# Antibody mutations at a helical site on an anti-anti-sigma factor

An arginine on a helix of the target, an anti-anti-sigma factor from Micromonosporaceae, lies where the two chains of this antibody Fv meet it. Its long side chain offers a surface to pack against, a positive charge and several hydrogen-bond donors. Every structure and binding outcome here is computed rather than measured.

Target sequence: MDQGGSAPVFAASAQLDGDHLHVVVHGEVDMATADTMLQTALREPAQRLTLDLRTVSFFDSAAIHAVVQLARRFPGTLTVLPSRQVRRVLEIAGLAGQDWLDRG

Starting Fv: VH: EVQLVQSGAEVKKPGASVKVSCKASGYTFTDYVYHWVRQAPGQGLEWIGGIDAEDGETYYRRKFQGRVTMTADTSTSTVYMELSSLRSEDTAVYYCARDLFRSSPLGSTAAYWGQGTLVTVSS VL: DVQVTQSPSSLSASVGDRVTITCRSSQSTSDLEDFSFMSWYLHKPGKAPQLLIYDNLFRASGVPDRFSGSGSGTDFTLTISSLQPEDFATYYCLQSSRSLYTFGQGTKVEIK

Co-folded model of the target and the binder:
């Protein structure tokens, strides 16, 4: 995908610490990027996942769908660290009370 | 161990009603949504509806609205489906199923199934 | 109402064949107001349906790795990489949301 210098914004990276996978995502998560975020989190076997979205600036329904799939893959073992924008979108979608959403 | 045990086979006449039970065990009954699915001879699987055992909220496929009632009895950990005004086309095996995940606004998918109950509607 | 079109309605195959079954939904599973997922079931006469794949792509516990799910949006695929004798059955996809479950019409996989 050619992001043409105008979209250096999205990045997803993973670091495995024992059985705990840490995935950090920057930029915009949408129809073009949500699957990359999902696959980055699924590529390595892990028992726990922290999905760090604190620098995510855009988050749409495709992104929500990917996070929900991760929550069901890591039942009771997912933690999502939201940005303000991510939290607002999750609140509008009725998902603010989920166990995996950090209150921080 | 998750178990769903259904009531036995039924033979009914057209115009009657049938009530099928599904007793759950091995987990916290009220955490889940339960579904009823049927298969008529030579046909595919057909979802009838579901019930959230926590609050009794029901969801029925439009085709069955007005003829189906689903209830949950938390004291016996049992869900029921009653189908009224029976016709020969209602002859089918009826399954109860429990969702894979705890009830939430996200929905889920049926993972644990009862053994099925044959309901035959004939004159 | 969501409509789910499954294809093919039947197929004949030999042990060892790669089998592909598709479902197309009239509504995207990514819609914000009505989150839904695709799952896949195996069903044999006289037995309850068996969950194979949930949430579009994940194998249920105990399901062999020759079964895989893929797809997003409206188009979904179940693949059996190398058909085994116990795999001759009818397969169903299911699109599920909070308030509505919709099965595809089924695909019967028969021995050639």
């Amino acid at each position: 995908m050619d992001q043409g210098g105008s979209a250096p914004v999205f990045a997803a990276s993973a670091q495995l610490d024992g059985d705990h996978l840490h995935v950090v995502v920057h930029g915009e998560v949408d129809m073009a990027t949500a699957d990359t975020m999902l696959q980055t989190a699924l590529r390595e076997p892990a028992q726990r996942l922290t999905l760090d979205l604190r620098t995510v600036s855009f988050f749409d329904s495709a992104a929500i769908h990917a996070v929900v799939q991760l929550a069901r893959r890591f039942p009771g073992t997912l933690t999502v660290l939201p940005s303000r924008q991510v939290r607002r979108v999750l609140e509008i979608a009725g998902l603010a009370g989920q166990d995996w959403l950090d209150r921080g | 161990e998750v178990q769903l045990v259904q009531s036995g086979a039924e033979v009914k006449k057209p115009g009657a009603s049938v009530k099928v039970s599904c007793k759950a065990s091995g987990y916290t009954f009220t955490d889940y949504v339960y579904h009823w699915v049927r298969q008529a001879p030579g046909q595919g699987l057909e979802w009838i509806g579901g019930i959230d055992a926590e609050d009794g909220e029901t969801y029925y496929r439009r085709k069955f609205q007005g003829r189906v009632t689903m209830t949950a009895d938390t004291s016996t950990s049992t869900v029921y489906m009653e189908l009224s005004s029976l016709r020969s086309e209602d002859t089918a095996v009826y399954y109860c199923a429990r969702d894979l995940f705890r009830s939430s606004p996200l929905g889920s998918t049926a993972a644990y199934w009862g053994q099925g109950t044959l309901v035959t509607v004939s004159s | 109402d969501v409509q789910v079109t499954q294809s093919p309605s039947s197929l004949s195959a030999s042990v060892g064949d790669r089998v592909t079954i598709t479902c197309r939904s009239s509504q995207s599973t990514s819609d914000l107001e009505d989150f839904s997922f695709m799952s896949w079931y195996l069903h044999k006469p006289g037995k309850a349906p068996q969950l194979l794949i949930y949430d579009n792509l994940f194998r249920a516990s105990g399901v062999p790795d020759r079964f895989s799910g893929s797809g997003s949006g409206t188009d979904f695929t179940l693949t059996i990489s190398s058909l085994q004798p116990e795999d001759f059955a009818t397969y169903y996809c299911l699109q599920s949301s909070r308030s509505l479950y919709t099965f595809g019409q089924g695909t019967k996989v028969e021995i050639k």

Residues are numbered sequentially along each chain, not by an antibody scheme. The arginine is target R72. In the starting model, heavy-chain F101 and light-chain F37 lie against it, the backbone of heavy-chain G107 hydrogen-bonds to it, and light-chain D55 pairs with its charge. Light-chain CDR-L1 follows the helix from target S61 through H65, V68 and Q69, while CDR-L2 reaches target L42 and R73. Each design is compared with its parent, the best design up to that point.

## Light-chain S30Y

Light-chain S30, in CDR-L1, hydrogen-bonds to target S61 through its backbone. In a word, the prediction for S30Y is "better".

The tyrosine keeps that bond and adds packing against target M31, A62 and H65. Its ring probably covers a partly nonpolar patch that serine is too short to reach. S30Y is carried forward.

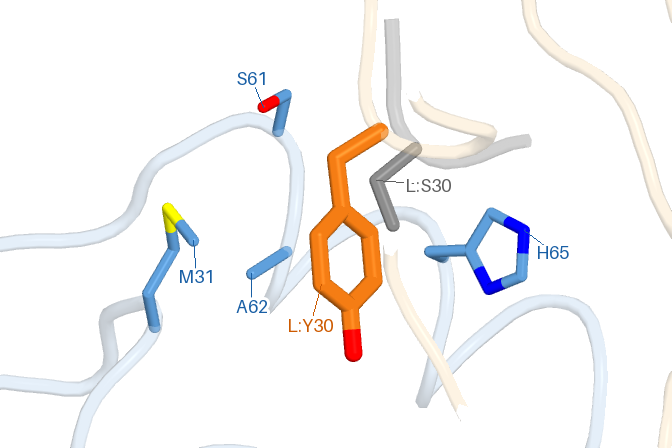
Light-chain S30Y beside target M31, S61, A62 and H65, with the old side chain gray, the new one orange and target residues blue. Here and below, any dashes link polar atoms that lie close in one sampled model; the description keeps to bonds found in a majority of the models.

## Heavy-chain F101D

Heavy-chain F101, in CDR-H3, rests against target R72. With aspartate there, predicted binding shows a large loss relative to the parent.

The model no longer places the antibody reliably. An acid might seem a natural partner for arginine, but light-chain D55 already fills that role, and aspartate probably cannot replace the broad face of a ring. The parent stays.

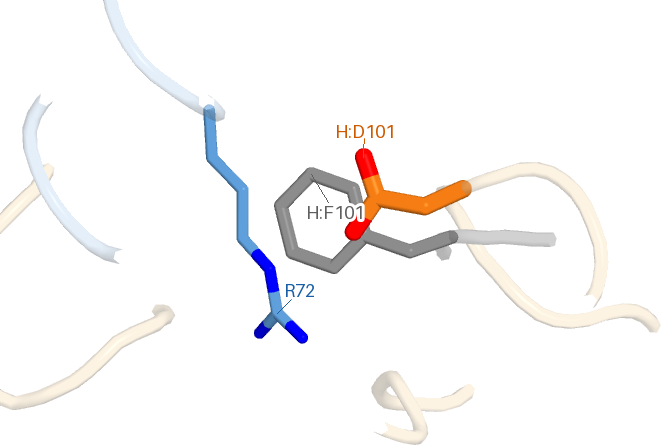
Heavy-chain F101D beside target R72.

## Heavy-chain V33F + F101L

Heavy-chain V33, in CDR-H1, has no steady contact with the target, while heavy-chain F101 lies against target R72. Relative to the parent, V33F + F101L is predicted to weaken the association greatly.

Heavy-chain F33 gains no steady contact, L101 still meets target R72, and light-chain R98 gains a hydrogen bond to the backbone of target A93. These contacts do not explain the loss. Leucine may miss the attraction between an aromatic ring and a cation, or the larger residue at position 33 may crowd nearby loops. Neither mutation is kept.

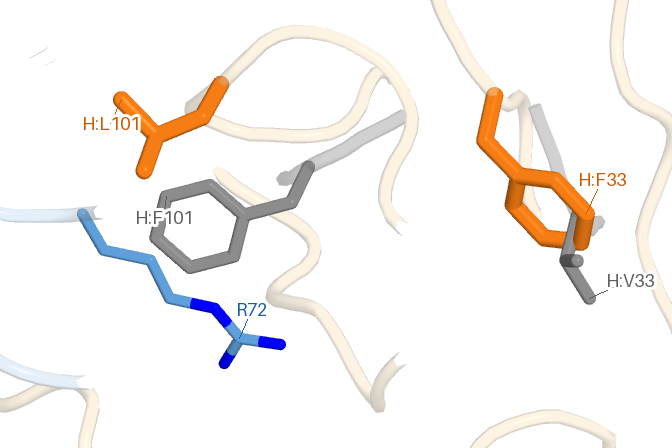
Heavy-chain V33F + F101L, with target R72.

## Heavy-chain S108Q

Heavy-chain S108, in CDR-H3, only grazes target R72. Under S108Q, interaction with the target is expected to be essentially unaffected.

Glutamine is longer but makes the same marginal contact, which suggests that neither polar side chain contributes much here. The parent is unchanged.

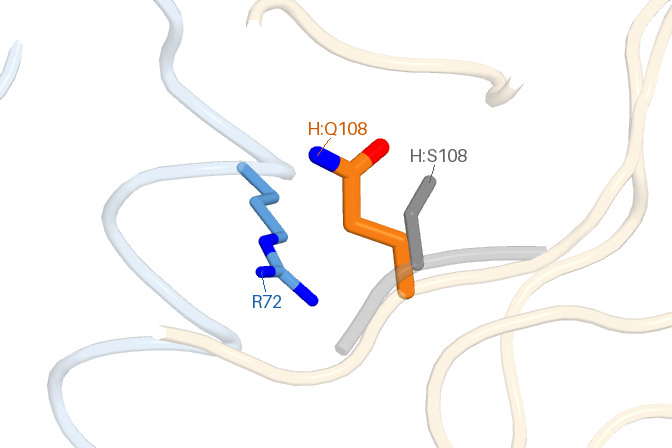
Heavy-chain S108Q near target R72.

## Heavy-chain S104W + light-chain F37T

Heavy-chain S104, in CDR-H3, is just within reach of target R72, and light-chain F37, in CDR-L1, covers target H65, V68 and Q69. The predicted effect of S104W + F37T on binding is strongly negative.

No dependable arrangement of the complex emerges. Threonine may leave the helix uncovered, and tryptophan may be too bulky for its loop, but this design cannot separate the two effects. Both mutations are dropped.

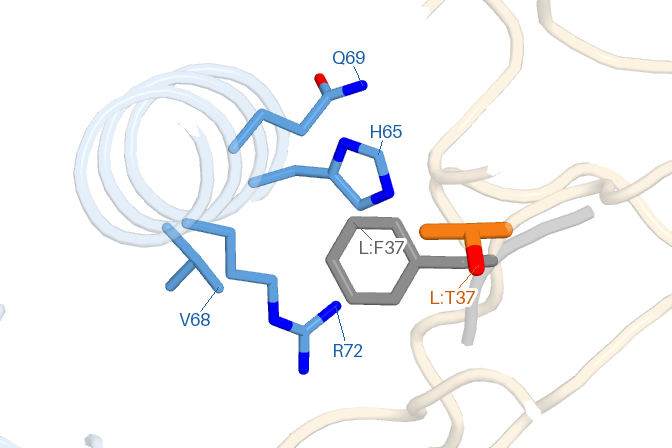
Light-chain F37T beside target H65, V68, Q69 and R72.

## Heavy-chain F101E + light-chain F37Q

Two rings become polar side chains: heavy-chain F101, next to target R72, and light-chain F37, over target H65, V68 and Q69. The one-word prediction for F101E + F37Q is "worse".

Both new residues lie against target R72, but light-chain Q37 lacks the ring's contacts along the helix. The backbone hydrogen bond to R72 passes from heavy-chain G107 to L106. Light-chain Y30 loses its bond to target S61, light-chain F35 moves from target I64 to V68, and light-chain L32 picks up I64. The interface appears to shift without making up for the lost aromatic surface, and the parent stays.

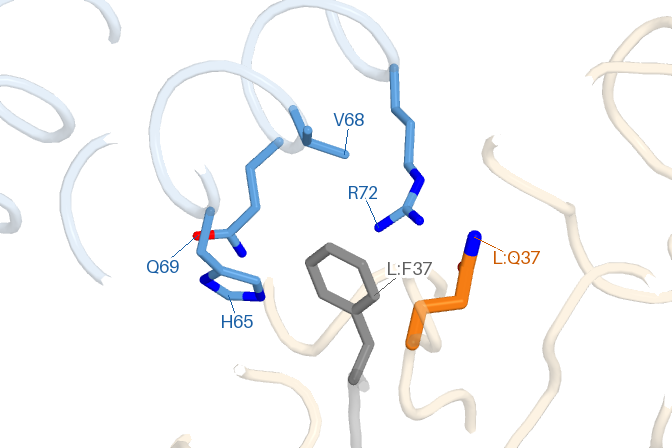
Light-chain F37Q beside target H65, V68, Q69 and R72.

## Light-chain L57F

Light-chain L57, in CDR-L2, brushes target L38, Q39, L42 and Q69. For L57F, computed binding falls far below that of the parent.

The binding position becomes uncertain, so no new contacts can be trusted. Light contact need not mean spare room, and a rigid ring may not fit where leucine does. Leucine is retained.

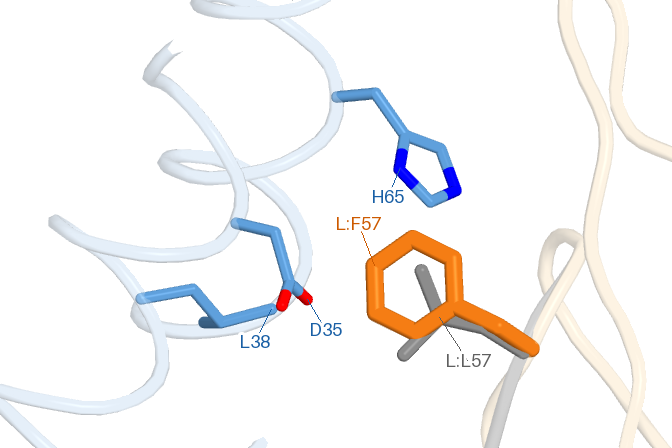
Light-chain L57F, with the old binder laid onto the new pose and target D35, L38 and H65 drawn.

## Heavy-chain F101G + light-chain L100R

Heavy-chain F101 contacts target R72, whereas light-chain L100, in CDR-L3, makes no consistent contact with the target. Compared with the parent, F101G + L100R is predicted to weaken the association sharply.

The model finds no convincing complex. Glycine removes the ring, and arginine adds a charge that could disturb the antibody's own loops, so either could be responsible. Neither is carried forward.

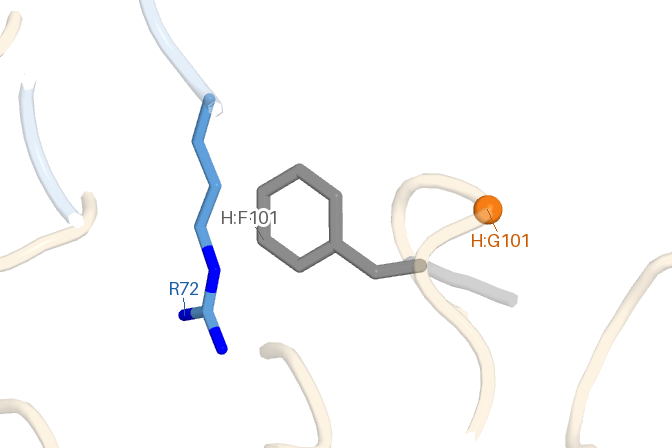
Heavy-chain F101G beside target R72.

## Light-chain F37T

Light-chain F37, which spans target H65, V68 and Q69, now changes alone. Under F37T, interaction with the target is expected to be heavily disfavored.

Again the antibody has no reliable placement, so F37T is enough for a large loss without heavy-chain S104W. A small, branched side chain probably cannot bridge neighboring helical turns as phenylalanine does. The parent keeps F37.

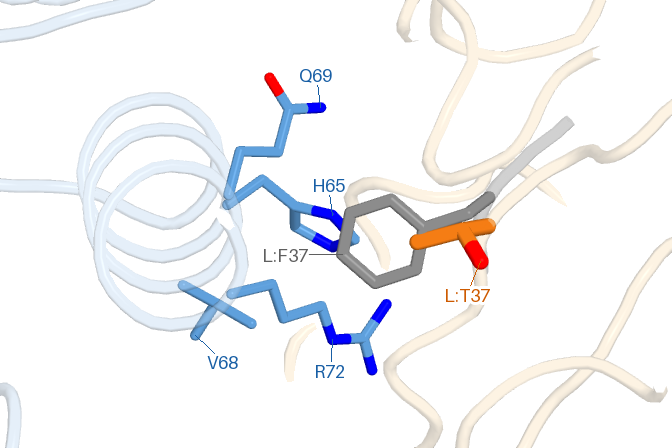
Light-chain F37T with target H65, V68, Q69 and R72.

## Light-chain L32I + F58E

Light-chain L32, in CDR-L1, sits against target S61, and light-chain F58, in CDR-L2, against target L42, Q69 and R73. The modelled effect of L32I + F58E on binding is strongly negative.

The resulting complex is too uncertain to read. Glutamate could in principle pair with target R73, but it is a poor cover for nonpolar L42. Isoleucine's different branching could also disturb CDR-L1, so the cause remains open. Both mutations are discarded.

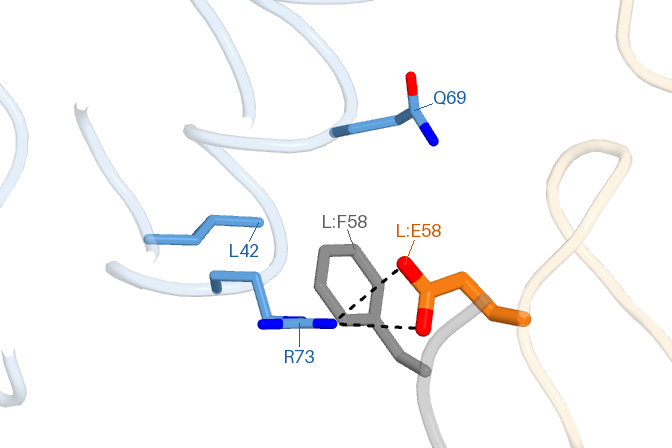
Light-chain F58E beside target L42, Q69 and R73.

## Heavy-chain F101G

Heavy-chain F101, the ring against target R72, becomes glycine with no accompanying mutation. Put briefly, the prediction for F101G is "far worse".

No trustworthy binding position remains, so this loss does not require light-chain L100R. Glycine probably both uncovers target R72 and loosens CDR-H3. The parent stands.

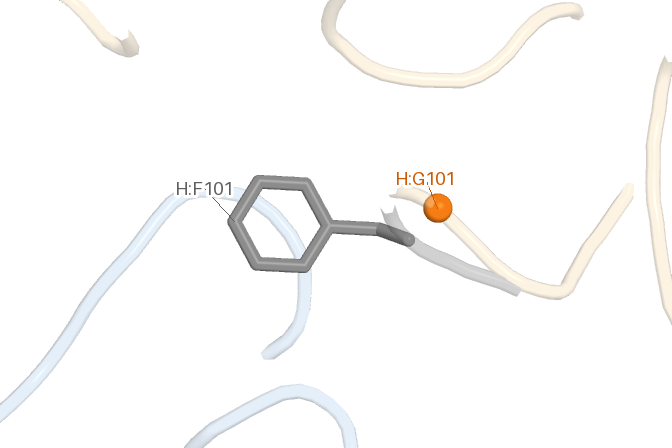
Heavy-chain F101G, with the old binder laid onto the new pose and no target residue close enough to draw.

## Light-chain N56D

Light-chain N56, in CDR-L2, makes only glancing contact with target H65 and Q69. For N56D, predicted binding shows a gain over the parent.

The aspartate hydrogen-bonds to target Q69. It is nearly the same size as asparagine, and its carboxylate probably offers the glutamine a better acceptor without needing more room. N56D joins light-chain S30Y in the parent.

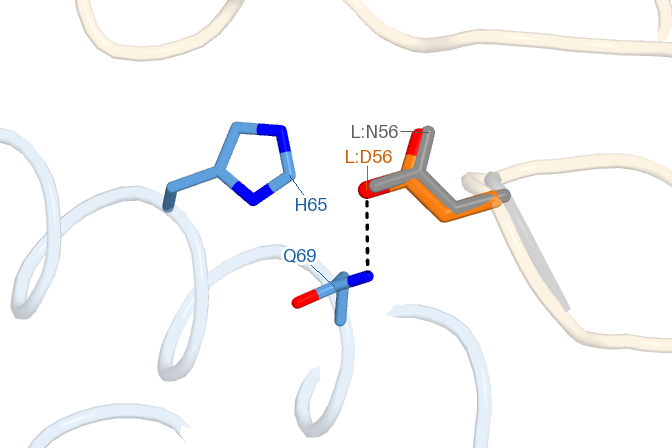
Light-chain N56D beside target H65 and Q69.

## Light-chain L57Q

In this parent, light-chain L57 lightly touches target Q39, L42 and Q69. L57Q is predicted to leave the association about as strong as before.

The glutamine forms a hydrogen bond to target Q39, which may only repay the cost of taking polar groups out of water. Its flexibility could explain why it is tolerated where phenylalanine is not. The mutation is not carried forward.

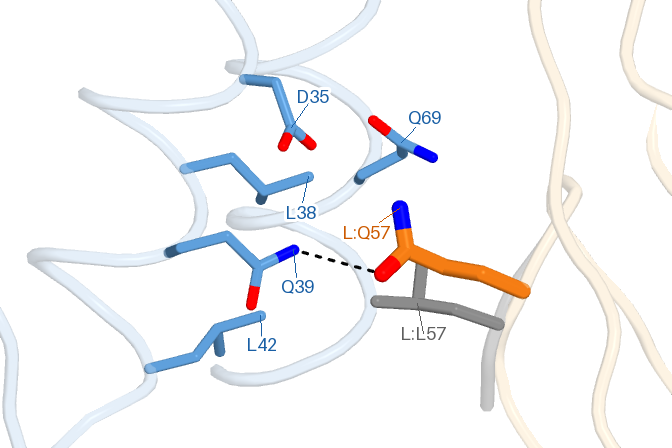
Light-chain L57Q among target D35, L38, Q39, L42 and Q69.

## Heavy-chain S108Q + light-chain F35I

Heavy-chain S108 skims target R72, and light-chain F35, in CDR-L1, rests on target I64 in this parent. Under S108Q + F35I, interaction with the target is expected to be favored.

Light-chain I35 meets both target I64 and H65, while heavy-chain Q108 remains marginal. Elsewhere, heavy-chain P105 gains packing against target L95, and light-chain D56 hydrogen-bonds to target H65. The smaller isoleucine may let the loops settle more closely. The neutral result for S108Q on an earlier parent points toward F35I, but F35I is never tested alone, so a joint effect is possible. Both mutations are kept.

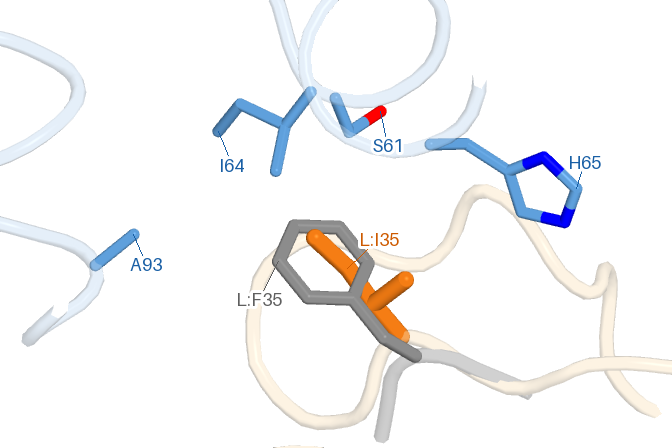
Light-chain F35I beside target S61, I64, H65 and A93.

## Heavy-chain F101D + light-chain F37T

Heavy-chain F101 and light-chain F37 both contact target R72 in this parent, and F37 also covers target H65, V68 and Q69. The predicted effect of F101D + F37T on binding is severely negative.

The model cannot place the antibody with confidence, as with each mutation alone. The gains made elsewhere apparently cannot substitute for these rings, and the parent stays.

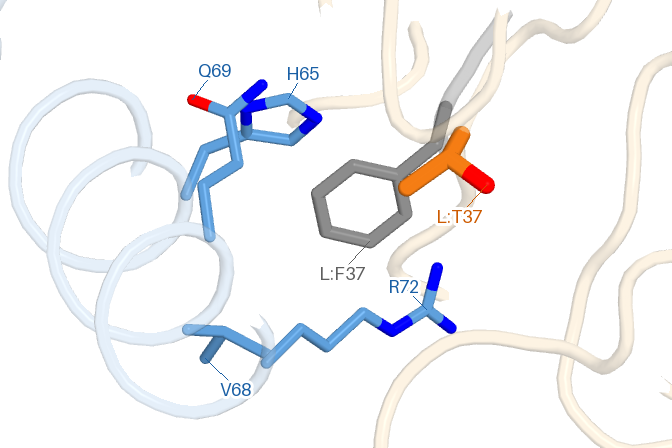
Light-chain F37T near target H65, V68, Q69 and R72.

## Heavy-chain S108Q with light-chain S30Y + F35I + N56D

This combination is the best design overall. Its predicted binding is far better than that of the starting Fv, and its interface is modelled with confidence.

Final Fv: VH: EVQLVQSGAEVKKPGASVKVSCKASGYTFTDYVYHWVRQAPGQGLEWIGGIDAEDGETYYRRKFQGRVTMTADTSTSTVYMELSSLRSEDTAVYYCARDLFRSSPLGQTAAYWGQGTLVTVSS VL: DVQVTQSPSSLSASVGDRVTITCRSSQSTYDLEDISFMSWYLHKPGKAPQLLIYDDLFRASGVPDRFSGSGSGTDFTLTISSLQPEDFATYYCLQSSRSLYTFGQGTKVEIK

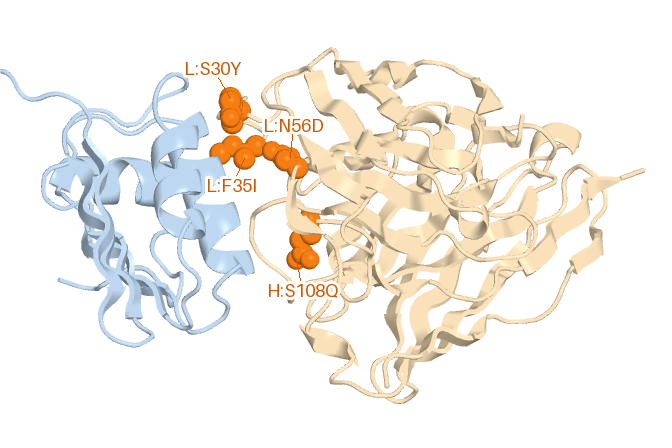
The whole final complex, with the target pale blue, the binder pale orange and the side chains that differ from the start as orange spheres.

## What the target wants from a binder

The predictions favor phenylalanine at heavy-chain 101, against target R72, and at light-chain 37, across target H65, V68, Q69 and R72. Every design that replaces either ring fares worse, even when the replacement is an acid that might complement the arginine.

Around these rings, the best model keeps the salt bridge from light-chain D55 to target R72 and backbone hydrogen bonds from heavy-chain G107 to R72 and light-chain S36 to H65. Heavy-chain P105 and L106 give nonpolar cover to target L95, and L106 also meets target V68. None of these antibody positions is varied, so their importance is inferred from contacts alone. Light-chain F58, over target L42, Q69 and R73, and light-chain L32, against target S61, also look worth keeping, although they are only changed together.

The predicted gains come from light-chain positions beside this core: a tyrosine at 30 that reaches target M31, A62 and H65, an aspartate at 56 that hydrogen-bonds to target Q69 or H65, and probably a compact hydrophobic residue at 35 against target I64 and H65. Heavy-chain 108 accepts serine or glutamine, and light-chain 57 accepts leucine or glutamine. The predictions argue against phenylalanine at light-chain 57 and, most consistently, against small or polar replacements for the two rings at target R72.